A small alanine, exposed near the end of an arginine-rich helix, marked the site studied here on a bacterial anti-sigma factor antagonist. The binder was an antibody Fv. Every structure and binding effect described below was computed, and none was measured.

Target sequence: MFSMQLEPHGVVRLTGRLDASEADRAIDGLDAITGPVTLDCSNLEYISSAGLSVMLVTHRRLRAAGHALRLTNLQPRVRNVFTYAGLHRVLQIE

Starting Fv: VH: EVQLVESGGGLVKPGGSLKLSCAASGFTFSKYSMSWVRQTPEKRLEWVAMINDDGSDTYYPDSVKGRFTISRDNAKNTLYLQMSSLRSEDTAMYYCARQSPRGVFDYWGQGTLVTVSA VL: DIQMTQSPASQSASLGESVTITCLASQTIRKRLAWYQQKPGKSPQLLIYAASALFDGVPSRFSGSGSGTKFSFKISSLQAEDFVSYYCQQYFSLPLTFGGGTKLEIK

Folding the sequences together gives this model.
Amino acid sequence: MFSMQLEPHGVVRLTGRLDASEADRAIDGLDAITGPVTLDCSNLEYISSAGLSVMLVTHRRLRAAGHALRLTNLQPRVRNVFTYAGLHRVLQIE
Amino acid sequence: EVQLVESGGGLVKPGGSLKLSCAASGFTFSKYSMSWVRQTPEKRLEWVAMINDDGSDTYYPDSVKGRFTISRDNAKNTLYLQMSSLRSEDTAMYYCARQSPRGVFDYWGQGTLVTVSA
Amino acid sequence: DIQMTQSPASQSASLGESVTITCLASQTIRKRLAWYQQKPGKSPQLLIYAASALFDGVPSRFSGSGSGTKFSFKISSLQAEDFVSYYCQQYFSLPLTFGGGTKLEIK
Repeated sequence: MFSMQLEPHGVVRLTGRLDASEADRAIDGLDAITGPVTLDCSNLEYISSAGLSVMLVTHRRLRAAGHALRLTNLQPRVRNVFTYAGLHRVLQIE
Repeated sequence: EVQLVESGGGLVKPGGSLKLSCAASGFTFSKYSMSWVRQTPEKRLEWVAMINDDGSDTYYPDSVKGRFTISRDNAKNTLYLQMSSLRSEDTAMYYCARQSPRGVFDYWGQGTLVTVSA
Repeated sequence: DIQMTQSPASQSASLGESVTITCLASQTIRKRLAWYQQKPGKSPQLLIYAASALFDGVPSRFSGSGSGTKFSFKISSLQAEDFVSYYCQQYFSLPLTFGGGTKLEIK
């Protein structure tokens, strides 16, 4: 199960499992946000390669508008997936 | 009323330099990403630089990277484009453009003409 | 880089007719496409964003559609002031790129 909660100041809290079945919905939900986006990943338990693609698509879109994508509070196992894929070099991960 | 007024265009020889300015009014300048867009004599539109709201990030296409520098002074509500190593293909009308929060160019200035000719 | 192929380069039409202009993107841009109008001697002006959303103050005779790689722009009931140039532009990824333009001429 996967969910996103929009919070003030462009913060989106991610919860659960972001996989291929959720990727299109996640892209669409993030696309609705104007301005910079901060993803609070404290409750993100799993991310697939399709989930990593959500982050890259959103990053490219935000950058085209002069905005940043930030990821915060990644759990260690999920952070390792980003690092193994090399995305720590592309994304702002705090 | 949103207004963008470019200045600093003119005739310059190849290899020369020129600095364009864009005076902004009618909106909170420091809240918007800004771009320079040029239109060639053949009427092709080309984006040439973008700067985010506080000036911390800048972006360029390969055609001008290393030769053009976009900057802003939010206290003066002014956007700049420093151009160097100018070439004949840089001849164009240069527009200052505001980017909406979604990234489209919602307001444009009237442009300033840059002619690069021997 | 995402290339935008706009067609036709020019189009003739009579007052009151409808015209359709197309843009093809070399990669998906989802709905991140804008249409601009440019009158002679003036800067471009935003008409449509998000492929189909009218910018404030734009007459309803202008419309846009499409998603992914194929986009259309339509002017219904052409008026004299509409015989000018039009450009599409993707804002999905850097570098930001424009179509080659369409000049609309009165028949």

Binder residues are labelled HC (heavy chain) or LC (light chain) and numbered sequentially along each chain; unlabelled residues belong to the target. The alanine was Ala64, with Arg60, Arg61 and Arg63 just before it and a loop carrying Gly66 and His67 just beyond. Each step was compared with the template, the best design up to that point, beginning with the starting Fv.

## Step 1: HC Met50

HC Met50→Tyr replaced a CDR-H2 side chain that lay against Ala64. The variant was a poorer predicted binder. It could not be placed reliably on the target, perhaps because a rigid ring did not fit where flexible methionine had.

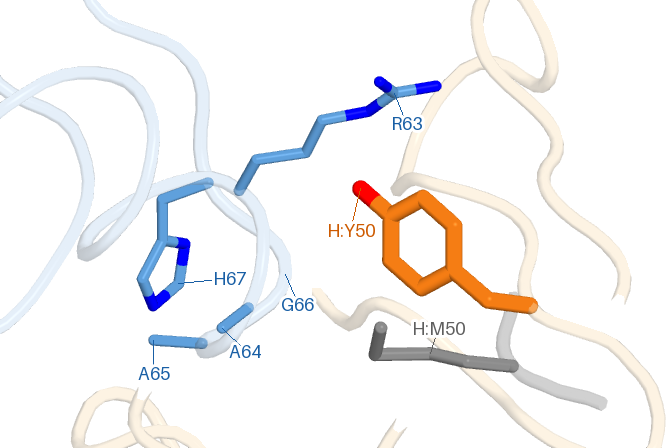
HC Met50→Tyr beside target Arg63 to His67, with the old side chain gray, the new one orange and the target's residues blue. Dashes in these pictures mark polar contacts in a single prediction; the text counts only contacts that most of the models share.

## Step 2: HC Ser33 and LC Leu96

HC Ser33→Ala in CDR-H1 removed a hydrogen bond to the Ala65 backbone, while LC Leu96→Gly in CDR-L3 removed a side chain that grazed Ala64. Together they gave a better predicted binder, which became the template.

HC Ala33 brushed Ala65 and Gly66, and LC Gly96 made no lasting contact. HC Met50 left Ala64, but Arg63 gained a salt bridge from HC Asp57 and a hydrogen bond from the HC Thr58 backbone. The smaller residues may have let CDR-H2 settle toward Arg63, though neither could be credited alone.

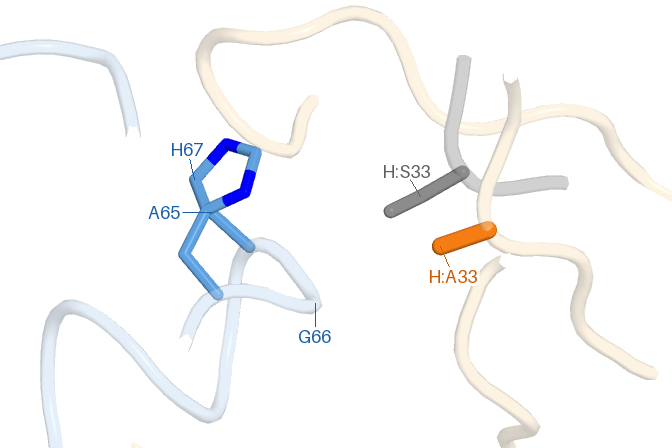
HC Ser33→Ala with target Ala65, Gly66 and His67.

## Step 3: HC Asp57 and HC Arg102

HC Asp57→His changed the new salt-bridge partner of Arg63. It came with HC Arg102→Lys in CDR-H3, where the arginine lightly touched Thr34 and Ala65. This was a far poorer predicted binder, with no dependable bound arrangement. Losing the negative charge opposite Arg63 was a plausible cause, but the lysine may have contributed.

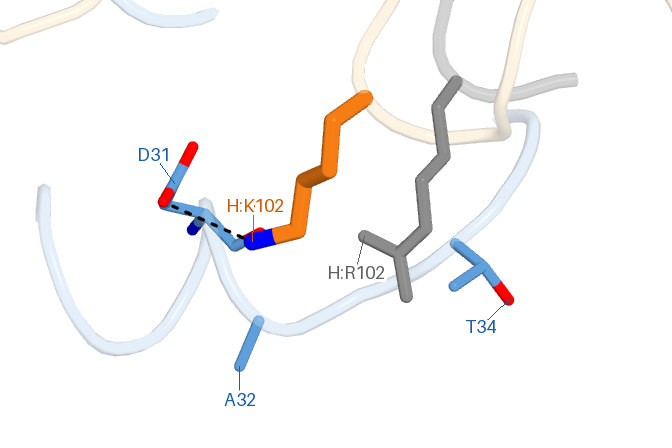
HC Arg102→Lys with target Asp31, Ala32 and Thr34.

## Step 4: HC Thr58 and HC Ser100

HC Thr58→Ser altered a residue that bonded to Arg63 through its backbone, and HC Ser100→Arg enlarged a CDR-H3 residue with no regular target contact. A far poorer predicted binder resulted, and its position on the target was uncertain. Neither original side chain had a clear role in binding, so the contacts did not explain the loss.

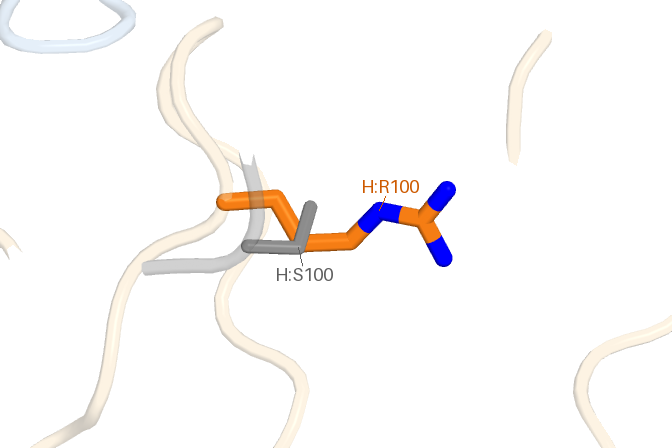
HC Ser100→Arg laid onto the template's pose, with no target residue near enough to be drawn.

## Step 5: LC Tyr91

LC Tyr91→Arg replaced a CDR-L3 ring that only skimmed Ala64. The substitution made a poorer predicted binder, even though the arginine formed a hydrogen bond to the Ala64 backbone. That bond may not have repaid the cost of losing the ring and bringing positive charge toward an already basic helix.

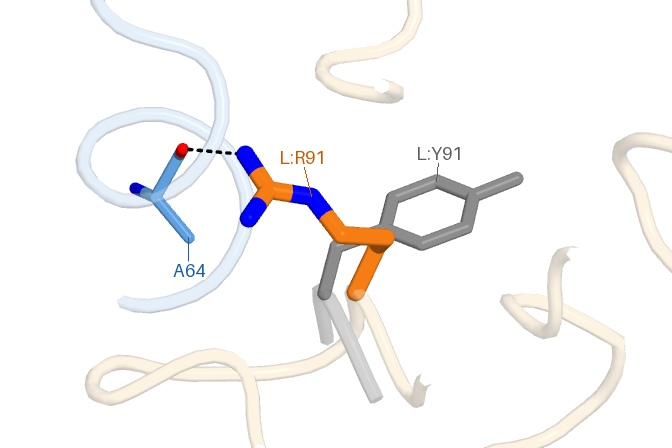
LC Tyr91→Arg with target Ala64.

## Step 6: LC Leu94

LC Leu94→His changed the CDR-L3 residue resting on Arg63 and Ala64. The design became a far poorer predicted binder, for which no trustworthy complex emerged. Leucine could cover the alanine methyl and the hydrocarbon stem of the arginine, a surface that a flat, polar imidazole probably suited less well.

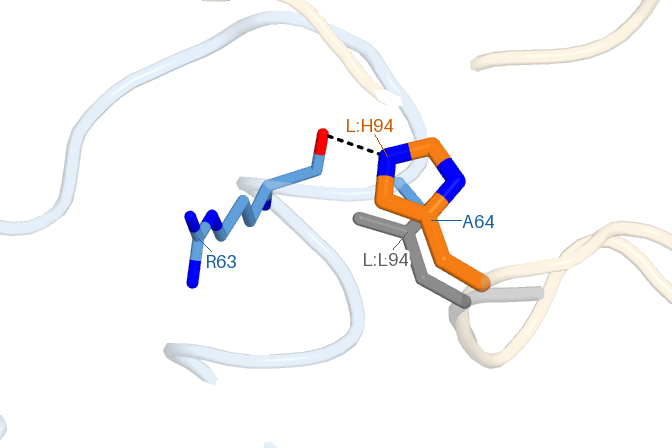
LC Leu94→His with target Arg63 and Ala64.

## Step 7: LC Ser93

LC Ser93→Phe put a ring in CDR-L3 where serine had made only glancing contact with Arg60 and Ala64. The result was a far better predicted binder and the next template.

The phenylalanine lay across Val57, Arg60 and Arg61, while neighbouring LC Phe92 gave up its own contact with Val57. Although charged at their tips, arginines offer long stems and flat faces to an aromatic ring. Covering these along with the valine probably accounted for the gain.

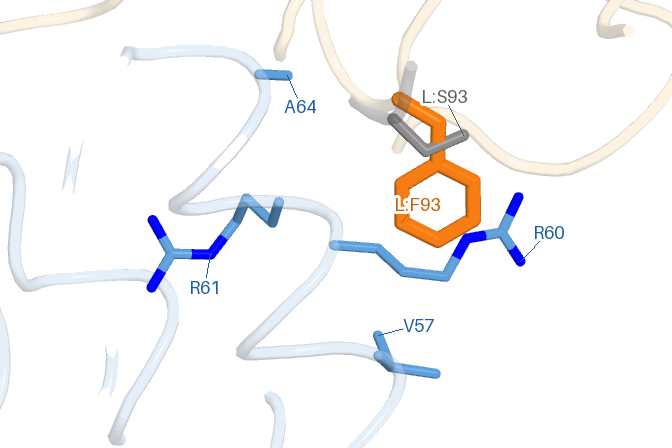
LC Ser93→Phe with target Val57, Arg60, Arg61 and Ala64.

## Step 8: LC Arg32 and LC Phe92

LC Arg32→Ser shortened a CDR-L1 residue that formed a salt bridge and a backbone hydrogen bond with Asp31 and lay against the like-charged Arg61. LC Phe92→Val removed a ring that also rested on Arg61. The pair produced a far poorer predicted binder.

LC Ser32 made no steady contact. LC Val92 still reached Arg61, but LC Phe93 lost both Val57 and Arg61. Shrinking these side chains together appeared to undermine the packing around Arg61.

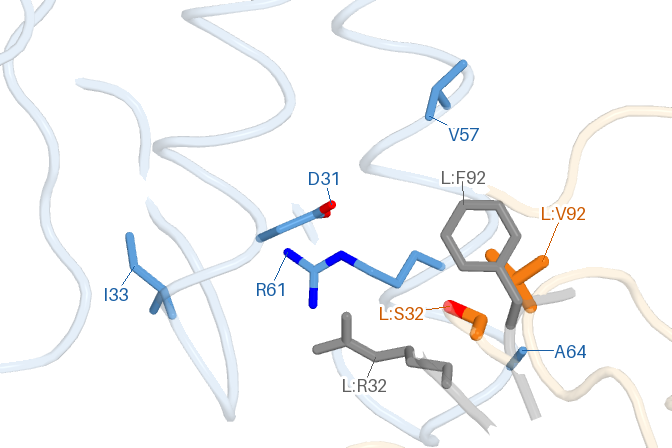
LC Phe92→Val and LC Arg32→Ser with target Asp31, Ile33, Val57, Arg61 and Ala64.

## Step 9: LC Leu94

LC Leu94→Ile exchanged the side chain over Arg63 and Ala64 for its isomer. It yielded a far poorer predicted binder.

Isoleucine kept both contacts and added a hydrogen bond from its backbone to Arg60. HC Trp47 also met Ala64, while LC Arg30 lost its packing on Ile27. These changes did not readily explain so large a drop, though branching nearer the backbone may have shifted how the light chain sat.

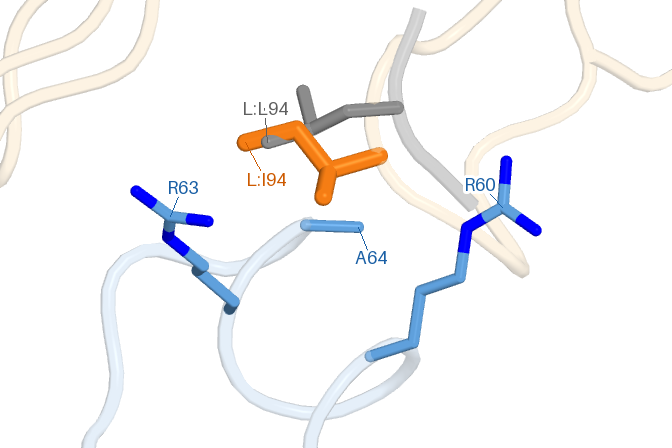
LC Leu94→Ile with target Arg60, Arg63 and Ala64.

## Step 10: HC Gly103 and LC Phe93

HC Gly103→Ile added bulk in CDR-H3 where glycine just reached Ala64 and Ala65, and LC Phe93→Asp replaced the ring on Val57, Arg60 and Arg61. The outcome was a far poorer predicted binder whose docking was unresolved. Aspartate matched the arginines in charge but could not supply the ring's nonpolar surface. Crowding by the isoleucine was also possible.

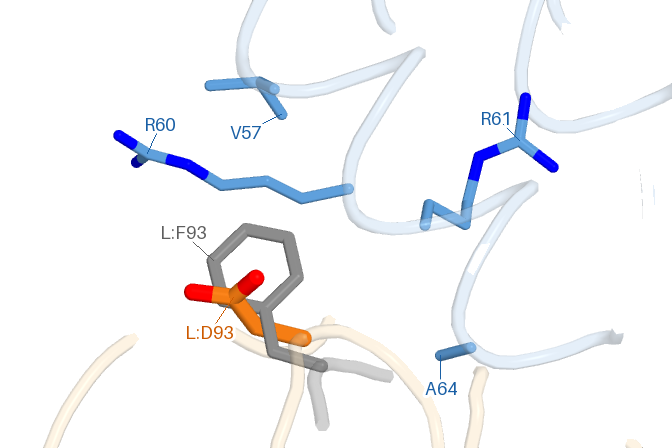
LC Phe93→Asp with target Val57, Arg60, Arg61 and Ala64.

## Step 11: LC Arg32 and LC Gly96

LC Arg32→Phe gave up the salt bridge and hydrogen bond to Asp31, along with the positive charge pressed against Arg61. LC Gly96→Leu restored the original residue where glycine had no stable contact. The combination was a better predicted binder and took over as the template.

LC Phe32 packed against Asp31 and Arg61, and LC Leu96 grazed Ala64. HC Met50 now covered Ala64 and Gly66, and LC Phe92 regained Val57, while HC Asp57 and HC Thr58 released Arg63. The new ring plausibly preserved bulk beside Arg61 without the repulsion, but its effect could not be separated from the leucine's.

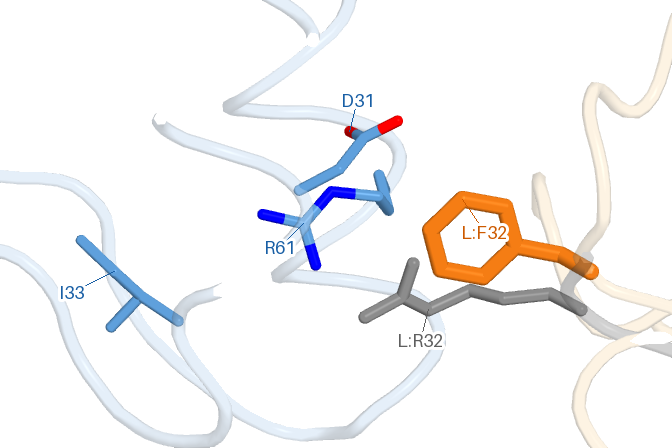
LC Arg32→Phe with target Asp31, Ile33 and Arg61.

## Step 12: HC Gln99 and LC Leu96

HC Gln99→Tyr replaced the CDR-H3 residue hydrogen-bonded to the Ala64 backbone, and LC Leu96→Trp enlarged a side chain at the edge of the same alanine. This design was a far poorer predicted binder, lacking any convincing bound position. The large rings may have overfilled the space around Ala64, besides displacing the glutamine's bond.

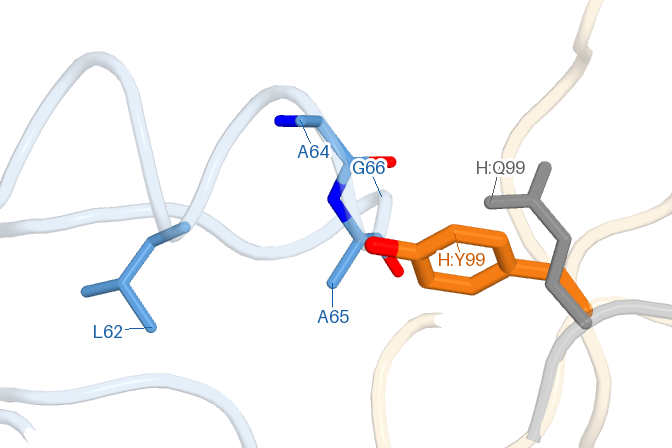
HC Gln99→Tyr laid onto the template's pose, with target Leu62, Ala64, Ala65 and Gly66.

## Step 13: LC Leu94 and LC Leu96

LC Leu94→Gly removed the side chain covering Arg63 and Ala64, while LC Leu96→Phe enlarged the one that brushed Ala64. The exchange left a poorer predicted binder.

LC Gly94 scarcely met Arg60 and Ala64, but LC Phe96 packed on the alanine. HC Asn52 took over Gly66 from HC Met50, and the HC Asp57 salt bridge to Arg63 returned. These gains apparently fell short of replacing the leucine's fit against the helix.

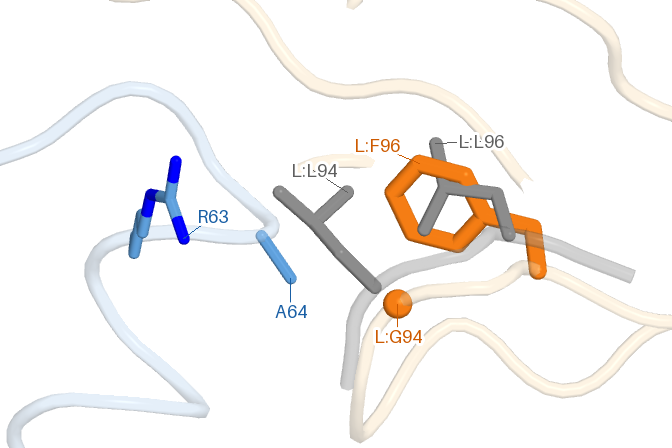
LC Leu94→Gly and LC Leu96→Phe with target Arg63 and Ala64.

## Step 14: LC Phe92

LC Phe92→Val, this time alone, removed the ring lying on Val57 and Arg61. The variant proved a poorer predicted binder.

Valine retained only Arg61, and LC Phe93 again lost Val57 and Arg61. LC Arg30 also lost its salt bridge to Asp28 and came close to the like charge of Arg61. The ring therefore seemed to hold its neighbours in place as well as touching the target.

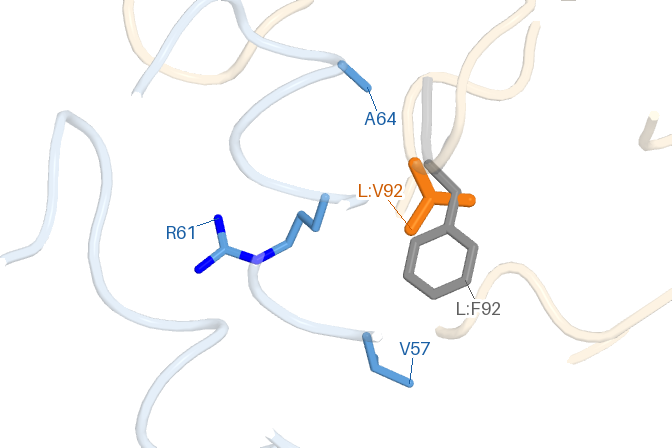
LC Phe92→Val with target Val57, Arg61 and Ala64.

## Step 15: LC Tyr91 and LC Leu94

LC Tyr91→Lys replaced the ring skimming Ala64, and LC Leu94→Val shortened the side chain on Arg63 and Ala64. A far poorer predicted binder came of this pairing.

The lysine touched Ala64 only lightly, and the valine kept Ala64 but lost Arg63. HC Gln99 lost its hydrogen bond, HC Met50 left Gly66, and LC Arg30 traded Asp28 for proximity to Arg61. Either substitution could have unsettled the interface, since both positions had been sensitive to single changes.

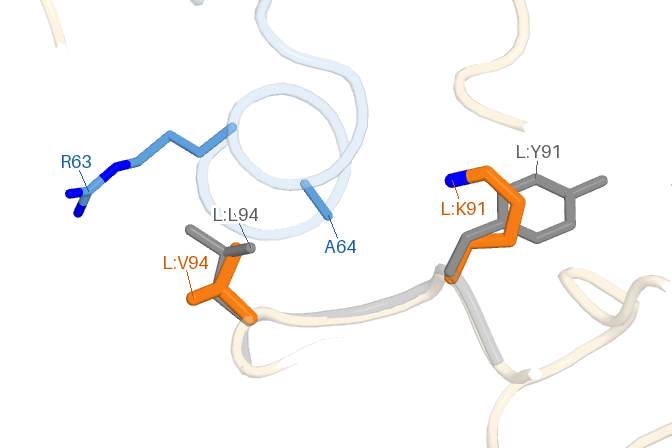
LC Leu94→Val and LC Tyr91→Lys with target Arg63 and Ala64.

## What the predictions favored

The best design was the template from step 11, carrying HC Ser33→Ala, LC Arg32→Phe and LC Ser93→Phe. It was a far better predicted binder than the starting Fv, and its interface was modelled with confidence.

Final Fv: VH: EVQLVESGGGLVKPGGSLKLSCAASGFTFSKYAMSWVRQTPEKRLEWVAMINDDGSDTYYPDSVKGRFTISRDNAKNTLYLQMSSLRSEDTAMYYCARQSPRGVFDYWGQGTLVTVSA VL: DIQMTQSPASQSASLGESVTITCLASQTIRKFLAWYQQKPGKSPQLLIYAASALFDGVPSRFSGSGSGTKFSFKISSLQAEDFVSYYCQQYFFLPLTFGGGTKLEIK

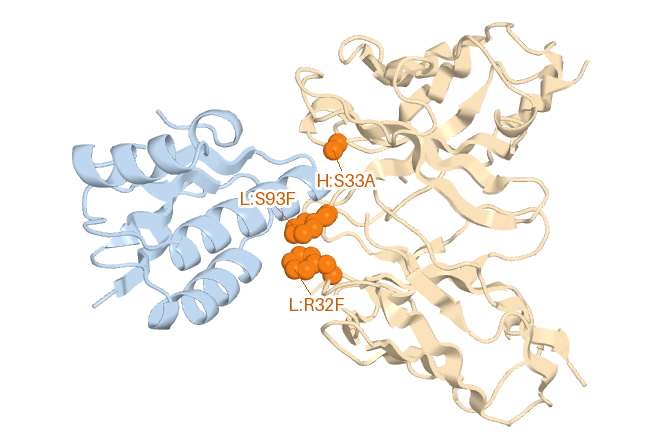
The whole final complex, with the target pale blue, the binder pale orange and the side chains that differ from the start as orange spheres.

The predictions favored aromatic cover over the target's arginine-rich helix. LC Phe93 on Val57, Arg60 and Arg61 gave the clearest single gain, supported by LC Phe92 and joined by LC Phe32 against Asp31 and Arg61. Positive charge found partners on the neighbouring acidic patch, where LC Arg30 paired with Asp28 and Asp31 and lay on Ile27.

Around Ala64, they favored a precise fit: leucine at LC 94, flexible methionine at HC 50, and HC Gln99 bonded to the target backbone. HC Tyr59 on Arg63, HC Arg102 on Thr34 and the HC Pro101 backbone bond to His67 completed the interface, though none was varied alone.

They disfavored every replacement tried for LC Leu94, a smaller residue at LC 92, positive charge at LC 91 and, less certainly, extra bulk crowding Ala64. An added hydrogen bond or salt bridge did not by itself make a better predicted binder.